# Antibody variants against the FAD assembly factor SdhE

Target, SdhE from a Gammaproteobacteria bacterium: MEEDERKARWRSRRGLLELDLILVPFVENCFAGLPERLRRDYLDLLTADDVDAYAWLTSSESAPGRYKRIVDVIKQSVGGDFEKA

Starting antibody Fv (heavy chain H: and light chain L:, each numbered sequentially; target residues take no prefix): VH: QVQLVESGGGVVRPGRSLRLSCAASGFTYDTYEDNWVRQAPGKGLEWVAYINSIRGSKFYRDSVKGRFTISRDDSKNTLYLQMNSLRTEDTAVYYCARIEYYYDSSSGTFVYSDVWGLGTTVTVSS VL: DIVMTQSPLSLSVTPGEPASISCRSSQSSENNIADLLLDWYLQKPGHSPQLLIYLLSNRASGVPDRFSGSGSGTEYTLKISRVEAEDVGVYYCMQHQLFPLTFGQGTKLEIK

Modelled complex:
Amino acid sequence: MEEDERKARWRSRRGLLELDLILVPFVENCFAGLPERLRRDYLDLLTADDVDAYAWLTSSESAPGRYKRIVDVIKQSVGGDFEKA
Amino acid sequence: QVQLVESGGGVVRPGRSLRLSCAASGFTYDTYEDNWVRQAPGKGLEWVAYINSIRGSKFYRDSVKGRFTISRDDSKNTLYLQMNSLRTEDTAVYYCARIEYYYDSSSGTFVYSDVWGLGTTVTVSS
Amino acid sequence: DIVMTQSPLSLSVTPGEPASISCRSSQSSENNIADLLLDWYLQKPGHSPQLLIYLLSNRASGVPDRFSGSGSGTEYTLKISRVEAEDVGVYYCMQHQLFPLTFGQGTKLEIK
């Protein structure tokens, strides 16, 4: 459990700003509270190509079936809001 | 002081190659994005290529895909643009630009800044 | 590709007066995160571009508070509440919702 959280935090930093805007806040604020299945789905999502994950998370493009549930969960949590600073 | 310095521009005929370099100094960050952006004489800005620091992901505008290669040598702290099969429409000032950013978990926000080089001129003429 | 169309392409402003530059996207953003993926740059005469506004509405370091950005969907706006002589140059919006990254065609601001 601590290892999965450490992996998730490390791997969520993609270095693509647009993905990091979504994934870094999600892993900081939401990941530990996910059911085990969704934590595994998240780690699996992090193995996808950045272009594909970017398209699924920032647009209405459909994620593949194996990623659909976790992508929907992430989208509902919404990435960072820079005006709140 | 953070700084980017481009070099390697010149005048060449169509079909030839050039390699642009962008020397980075004063940076100590682990998360950043590097871009090449060009500006034809009297024209606007046009994005060319992208590479990031963490995963080394690369993207290109369609008109240069297959001809240009972006790369980075971390040991030299230098960004490159290898430009093959140059065309007259590639004539421009080429800028390298770096965006650095971080997530401030206490405020829940991202903060970022940019640095641009002064540009290097590429002229492709017959 | 997302095409960004700026209006006006040129404006001439009396010092102390407001200015407004719009940027229209050829594609509507799909969500509030995508709305954020718009930046504004200023290129002063003879200089490299510099970031003014990032992620829709955040001012870059050292940028005065007379600059503000807003928008959503297809319409984005940069406002300058009181134009000063140092604001002369060409302003570009840039979207980073999708690759390829694209700039607007630029708006040249001059002092009357």
């Amino acid at each position: 459990m601590e290892e999965d959280e450490r992996k998730a935090r490390w791997r969520s930093r993609r270095g693509l700003l647009e993905l990091d805007l979504i994934l870094v806040p999600f892993v900081e604020n939401c990941f530990a509270g996910l059911p085990e299945r969704l934590r595994r789905d998240y780690l699996d999502l992090l193995t996808a190509d950045d272009v594909d994950a970017y398209a699924w998370l920032t647009s209405s493009e459909s994620a593949p079936g194996r990623y659909k549930r976790i992508v929907d969960v992430i989208k509902q949590s919404v990435g960072g809001d820079f005006e709140k600073a | 002081q953070v700084q980017l310095v481009e070099s390697g521009g010149g005048v060449v005929r169509p079909g030839r190659s050039l390699r642009l370099s962008c020397a980075a100094s004063g940076f100590t960050y682990d998360t950043y994005e590097d871009n090449w952006v060009r500006q034809a004489p009297g024209k606007g800005l046009e994005w060319v290529a992208y590479i990031n620091s963490i995963r080394g992901s690369k993207f290109y505008r369609d008109s240069v895909k297959g001809r240009f290669t972006i790369s980075r040598d971390d040991s030299k702290n230098t960004l490159y643009l290898q430009m093959n099969s140059l065309r007259t429409e590639d004539t421009a000032v080429y800028y390298c630009a770096r965006i650095e950013y971080y997530y401030d978990s206490s405020s829940g926000t991202f903060v970022y800044s940019d640095v641009w080089g002064l540009g290097t001129t590429v002229t492709v003429s017959s | 590709d997302i095409v960004m169309t700026q209006s006006p392409l040129s404006l001439s402003v009396t010092p102390g007066e407001p200015a407004s530059i719009s940027c229209r996207s050829s594609q509507s953003s799909e969500n509030n995160i995508a709305d954020l993926l718009l930046d504004w740059y200023l290129q002063k005469p003879g200089h490299s571009p510099q970031l003014l506004i990032y992620l829709l509405s955040n001012r870059a370091s050292g940028v005065p508070d007379r600059f503000s950005g807003s928008g959503s969907g297809t319409e984005y706006t940069l406002k300058i509440s009181r134009v000063e002589a140092e604001d002369v140059g060409v302003y570009y919006c840039m979207q980073h919702q999708l690759f390829p990254l694209t700039f607007g065609q630029g708006t040249k601001l001059e002092i009357k």

Every structure and binding effect described here was predicted by computation, and none was measured.

## 1. H:Tyr103His + H:Phe110Trp

This pair of CDR-H3 swaps was predicted to be strongly deleterious relative to the starting design, the initial reference. H:Tyr103 had rested on Val24, Pro25 and Glu28, and H:Phe110 on Asp20, Leu21 and Pro25. The variant had no reliable pose, so a poorer fit against this helix was only an inference.

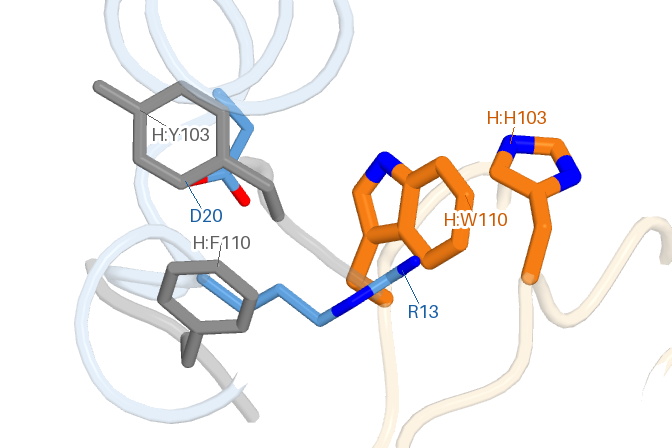
H:Phe110Trp and H:Tyr103His near Arg13 and Asp20, with the old binder overlaid on the new pose (old side chains gray, new ones orange, target residues blue). Each close-up shows one of several predicted models, with close polar atoms joined by dashes; the description keeps to bonds found in a majority of the models.

## 2. H:Glu33Asp + H:Arg55Leu

Together, these swaps were computed to be highly unfavorable. H:Glu33 had hydrogen-bonded to the Leu17 backbone, while H:Arg55 had lain against Arg14 and formed a salt bridge with Asp50. The variant could not be placed confidently, but a shorter acid might miss that backbone, and leucine cannot form a salt bridge.

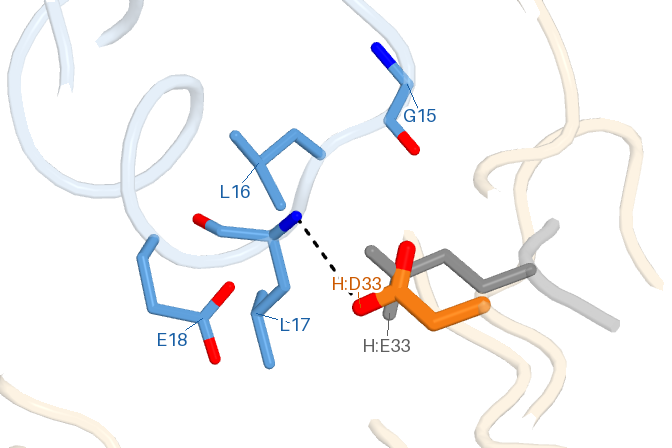
H:Glu33Asp beside Gly15, Leu16, Leu17 and Glu18.

## 3. H:Arg55Pro + L:Phe99Gln

The prediction for this variant was sharply deleterious. It gave up the charge that paired with Asp50 and the CDR-L3 ring that covered Leu16. Proline may also have distorted CDR-H2, though no trustworthy pose emerged to show it.

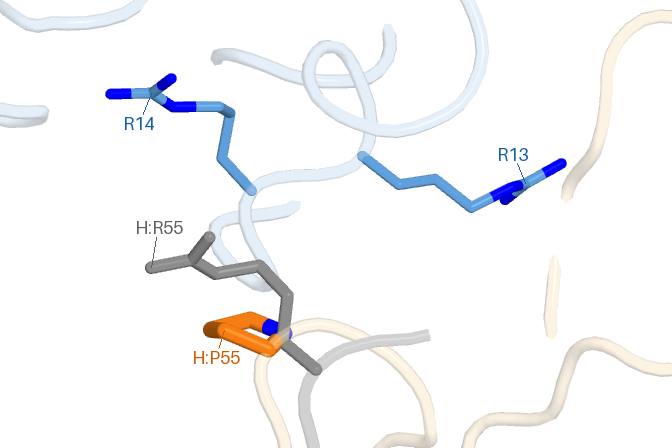
H:Arg55Pro near Arg13 and Arg14, with the old binder superposed on the new pose.

## 4. H:Ile54Lys + L:Ile33Leu

Replacing these isoleucines was computed to be unfavorable. H:Ile54 had packed along Arg13, Arg14 and Gly15, and L:Ile33 against Ile22. The antibody took a different pose, in which neither replacement held a steady contact. Lysine may have been a poor neighbor for the target's arginines.

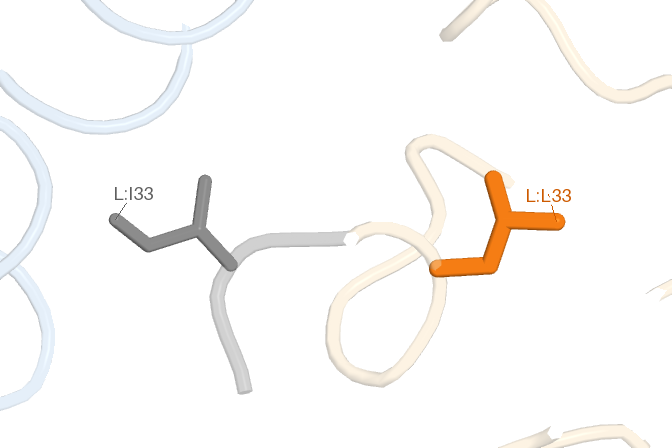
L:Ile33Leu, with the old binder overlaid on the new pose and no target residue near enough to draw.

## 5. H:Arg55Asn + L:Leu55Asp

This combination was predicted to be severely deleterious, and its placement on SdhE was uncertain. Asparagine removed the positive charge facing Asp50, while aspartate put an acid where L:Leu55 had met the hydrophobic Leu21. Either could plausibly have been costly.

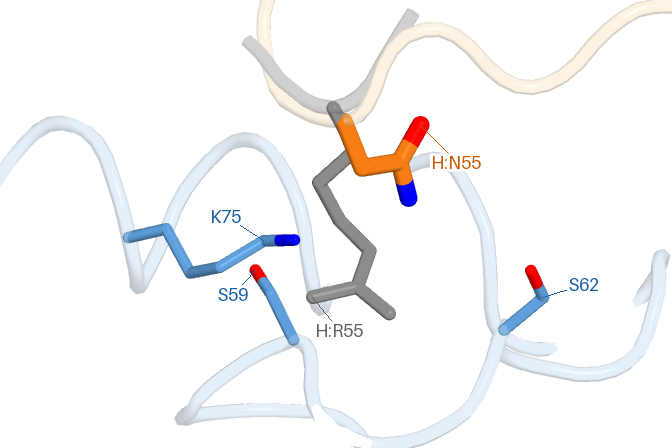
H:Arg55Asn near Ser59, Ser62 and Lys75, with the old binder superposed on the new pose.

## 6. H:Ile54Gln + H:Thr109Trp

A strongly unfavorable effect was computed for these swaps. Polar glutamine replaced the branched hydrocarbon lying along Arg13 to Gly15, and tryptophan added bulk where H:Thr109 had made no lasting contact. With no dependable pose, the cause stayed unclear. The starting design remained the reference.

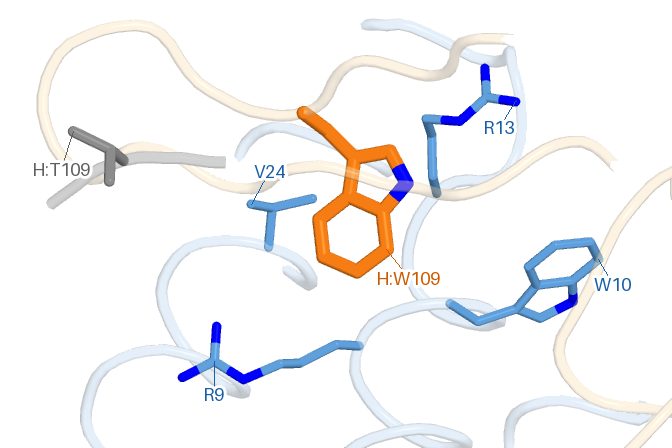
H:Thr109Trp near Arg9, Trp10, Arg13 and Val24, with the old binder overlaid on the new pose.

## 7. H:Phe59Tyr + L:Asn32Trp

This variant was predicted to be beneficial and became the reference. L:Asn32 had made no steady contact, whereas tryptophan reached Ile22, Lys75 and Val78. H:Tyr59 sat on Val51 as phenylalanine had, and L:Gln97 gained a hydrogen bond to Tyr54. Covering nonpolar helical surface with a broad ring was a plausible source of the gain, although neither swap was tested alone.

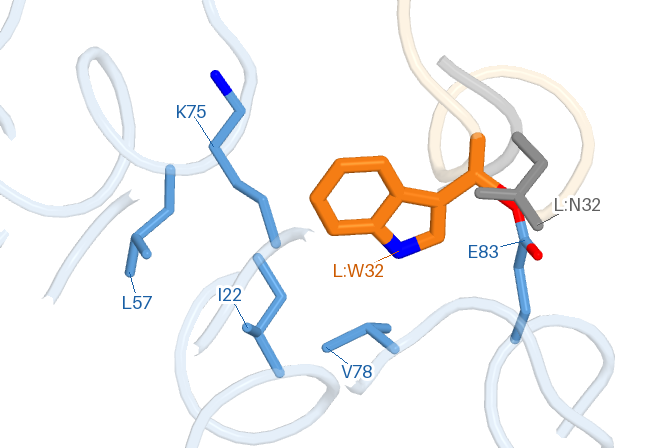
L:Asn32Trp among Ile22, Leu57, Lys75, Val78 and Glu83.

## 8. H:Tyr112Leu + L:Ile33Arg

The pair was computed to be favorable, and both swaps were carried forward. H:Leu112 kept the tyrosine's contact with Leu17. L:Arg33 still met Ile22 but also reached Leu21 and Phe82, hydrogen-bonding to the Leu21 backbone. Its long stem and polar tip may have offset the loss of the bond between L:Gln97 and Tyr54.

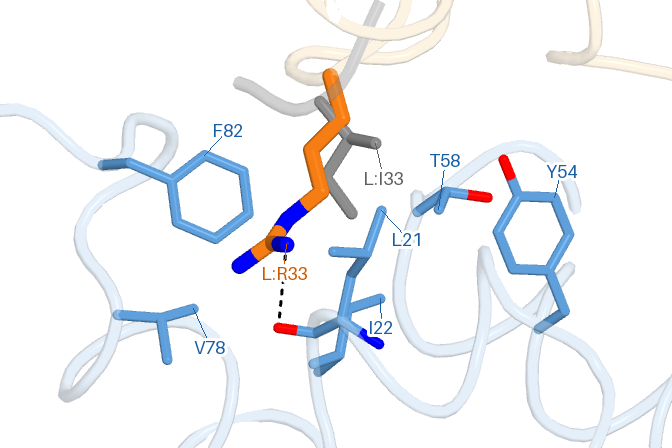
L:Ile33Arg with Leu21, Ile22, Tyr54, Thr58, Val78 and Phe82.

## 9. H:Tyr103His + L:Arg33Leu

Against the updated reference, these swaps were predicted to be deleterious. H:His103 stayed on Val24 and hydrogen-bonded to Glu28, but lost the tyrosine's contact with Pro25. L:Leu33 held none of the arginine's contacts with Leu21, Ile22 and Phe82. Thinner packing at either site could have accounted for the decline.

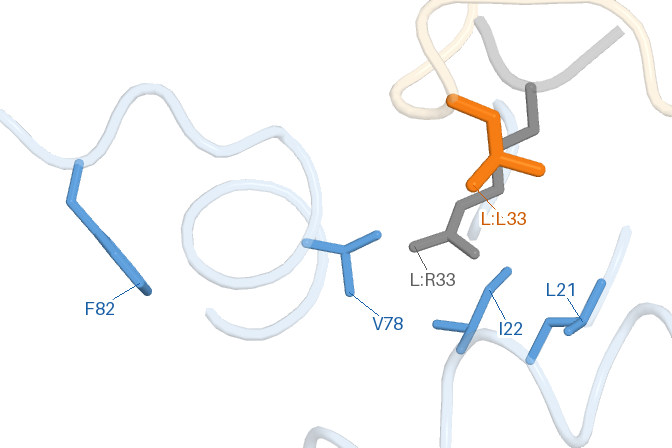
L:Arg33Leu shown with Leu21, Ile22, Val78 and Phe82.

## 10. H:Asp30Trp + L:Arg33Leu

Paired with H:Asp30Trp, the same light-chain swap gave a variant computed to be favorable, which became the reference. This time L:Leu33 lay against Ile22 and Phe82, though without the arginine's hold on Leu21. H:Trp30 gave up the aspartate's salt bridge with Arg13 and found no steady partner. These contacts did not explain the gain. The contrast with variant 9 did suggest that H:Tyr103His had been a liability there.

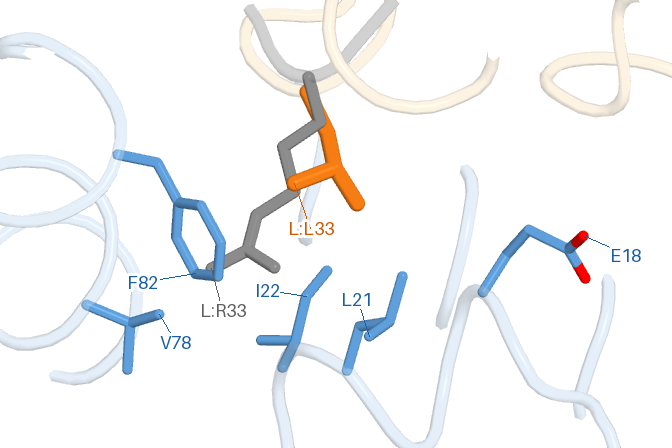
L:Arg33Leu shown with Glu18, Leu21, Ile22, Val78 and Phe82.

## 11. H:Tyr50Ile + H:Asn52Asp

These CDR-H2 swaps were predicted to be deleterious. H:Ile50 still touched Leu16 but lost the tyrosine's hydrogen bond to the Gly15 backbone. H:Asn52 had rested on Gly15; aspartate met Leu16 instead and sat near Asp50, where repulsion was likely. H:Ser53 and H:Arg55 gained hydrogen bonds to the target backbone, but L:Asn31 let go of Tyr54, and L:Trp32 of Leu57 and Phe82.

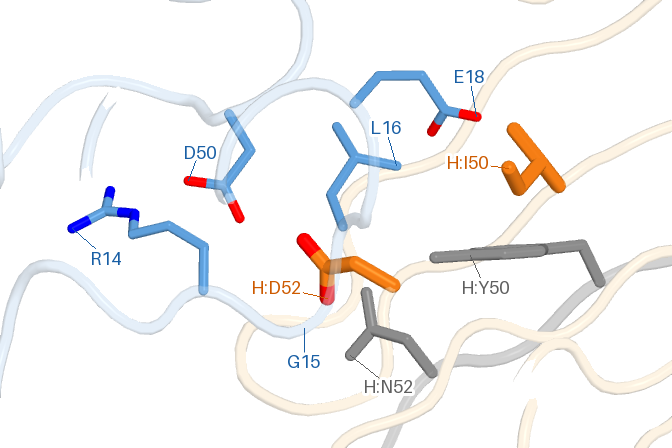
H:Asn52Asp and H:Tyr50Ile near Arg14, Gly15, Leu16, Glu18 and Asp50.

## 12. L:Glu30Gln + L:Gln97Asn

The computed effect of this pair was unfavorable. L:Glu30 had only grazed Thr58 and Ser59, and glutamine made no regular contact. L:Asn97 kept the hydrogen bond to Tyr54, made through its own backbone. The cost may have been indirect, since L:Asn31 lost its bond to Tyr54 and L:Trp32 came away from Thr58.

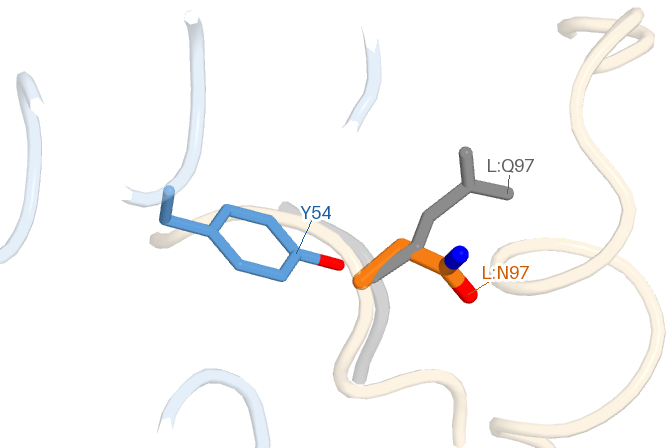
L:Gln97Asn beside Tyr54.

## 13. H:Ile54Lys + L:Asp35Tyr

This variant was predicted to be strongly deleterious. H:Lys54 traded the isoleucine's packing along Arg13 to Gly15 for a hydrogen bond to the Arg13 backbone. L:Tyr35 merely brushed Phe82 and Ala85, where aspartate had made no steady contact. Nearby, H:Glu33 shifted its packing from Leu17 to Gly15 and Leu16, and H:Tyr50 lost its hold on those two. As in variant 4, lysine seemed ill suited to this basic loop, though it was again not isolated.

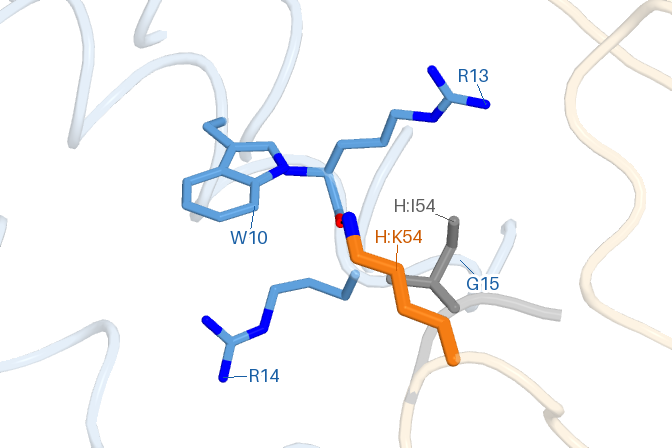
H:Ile54Lys near Trp10, Arg13, Arg14 and Gly15.

## 14. H:Thr31Ala + L:Trp32Lys

These swaps were computed to be highly unfavorable. Alanine lost the threonine's hydrogen bond to Arg13. L:Trp32 had covered Ile22, Thr58, Val78, Gly79 and Phe82 and bonded to the Leu57 backbone, whereas lysine touched only Asp81. The pose shifted, and the light chain's hydrogen bonds to Tyr54 disappeared. A flexible, charged chain was probably a poor substitute for the flat indole.

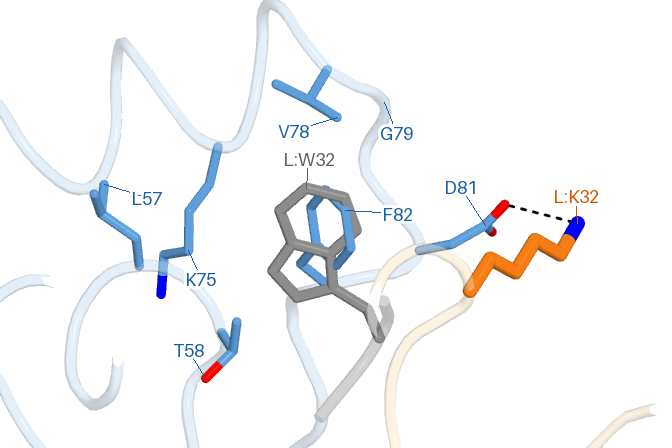
L:Trp32Lys with Leu57, Thr58, Val78, Gly79, Asp81 and Phe82.

## 15. H:Glu33Tyr + H:Arg55Asp

A large deleterious effect was predicted for this combination. H:Tyr33 stayed against Leu17 but lost the glutamate's hydrogen bond to its backbone. H:Asp55 gave up the packing on Arg14 and replaced the Asp50 salt bridge with a pairing of like charges. Removing the original like charges near Glu18 and Arg14 apparently did not compensate.

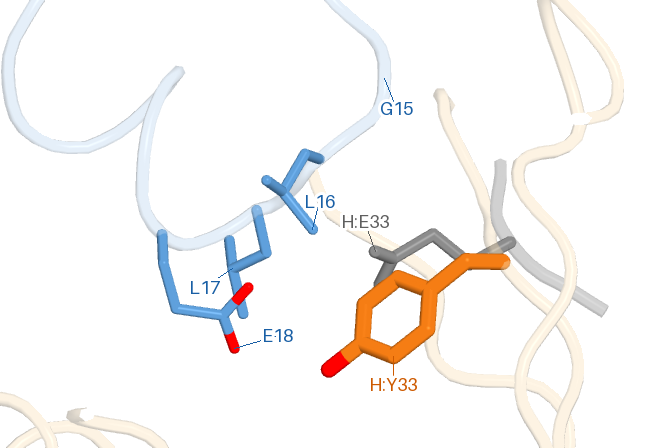
H:Glu33Tyr beside Gly15, Leu16, Leu17 and Glu18.

## The best design and what SdhE wants

Variant 10 was the best overall, computed to be far more favorable than the start, with a confidently modelled interface. It carried H:Asp30Trp + H:Phe59Tyr + H:Tyr112Leu + L:Asn32Trp + L:Ile33Leu.

Final sequence: VH: QVQLVESGGGVVRPGRSLRLSCAASGFTYWTYEDNWVRQAPGKGLEWVAYINSIRGSKYYRDSVKGRFTISRDDSKNTLYLQMNSLRTEDTAVYYCARIEYYYDSSSGTFVLSDVWGLGTTVTVSS VL: DIVMTQSPLSLSVTPGEPASISCRSSQSSENWLADLLLDWYLQKPGHSPQLLIYLLSNRASGVPDRFSGSGSGTEYTLKISRVEAEDVGVYYCMQHQLFPLTFGQGTKLEIK

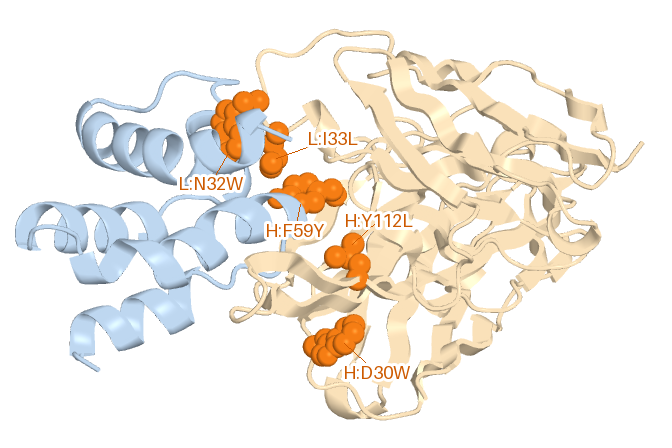
The whole final complex, with the target pale blue, the binder pale orange and side chains that differ from the start as orange spheres.

Because swaps came in pairs, preferences at single positions remained inferences. Around Arg13 to Leu17, the predictions favored keeping H:Glu33, H:Tyr50 and H:Tyr101 as hydrogen-bond partners for the target backbone. They also favored hydrophobic cover from H:Ile54, H:Leu112 and L:Phe99, and a positive H:Arg55 opposite Asp50.

Along Asp20 to Glu28, they favored the aromatic rings of H:Tyr103 and H:Phe110. On the patch formed by Ile22, Val78 and Phe82, they favored a broad L:Trp32, with leucine or arginine beside it at L:33.

The predictions argued against acids facing Asp50 or Leu21, polar replacements for H:Ile54, lysine in place of L:Trp32, and surrendering the heavy chain's hydrogen bonds from H:Glu33 and H:Tyr50.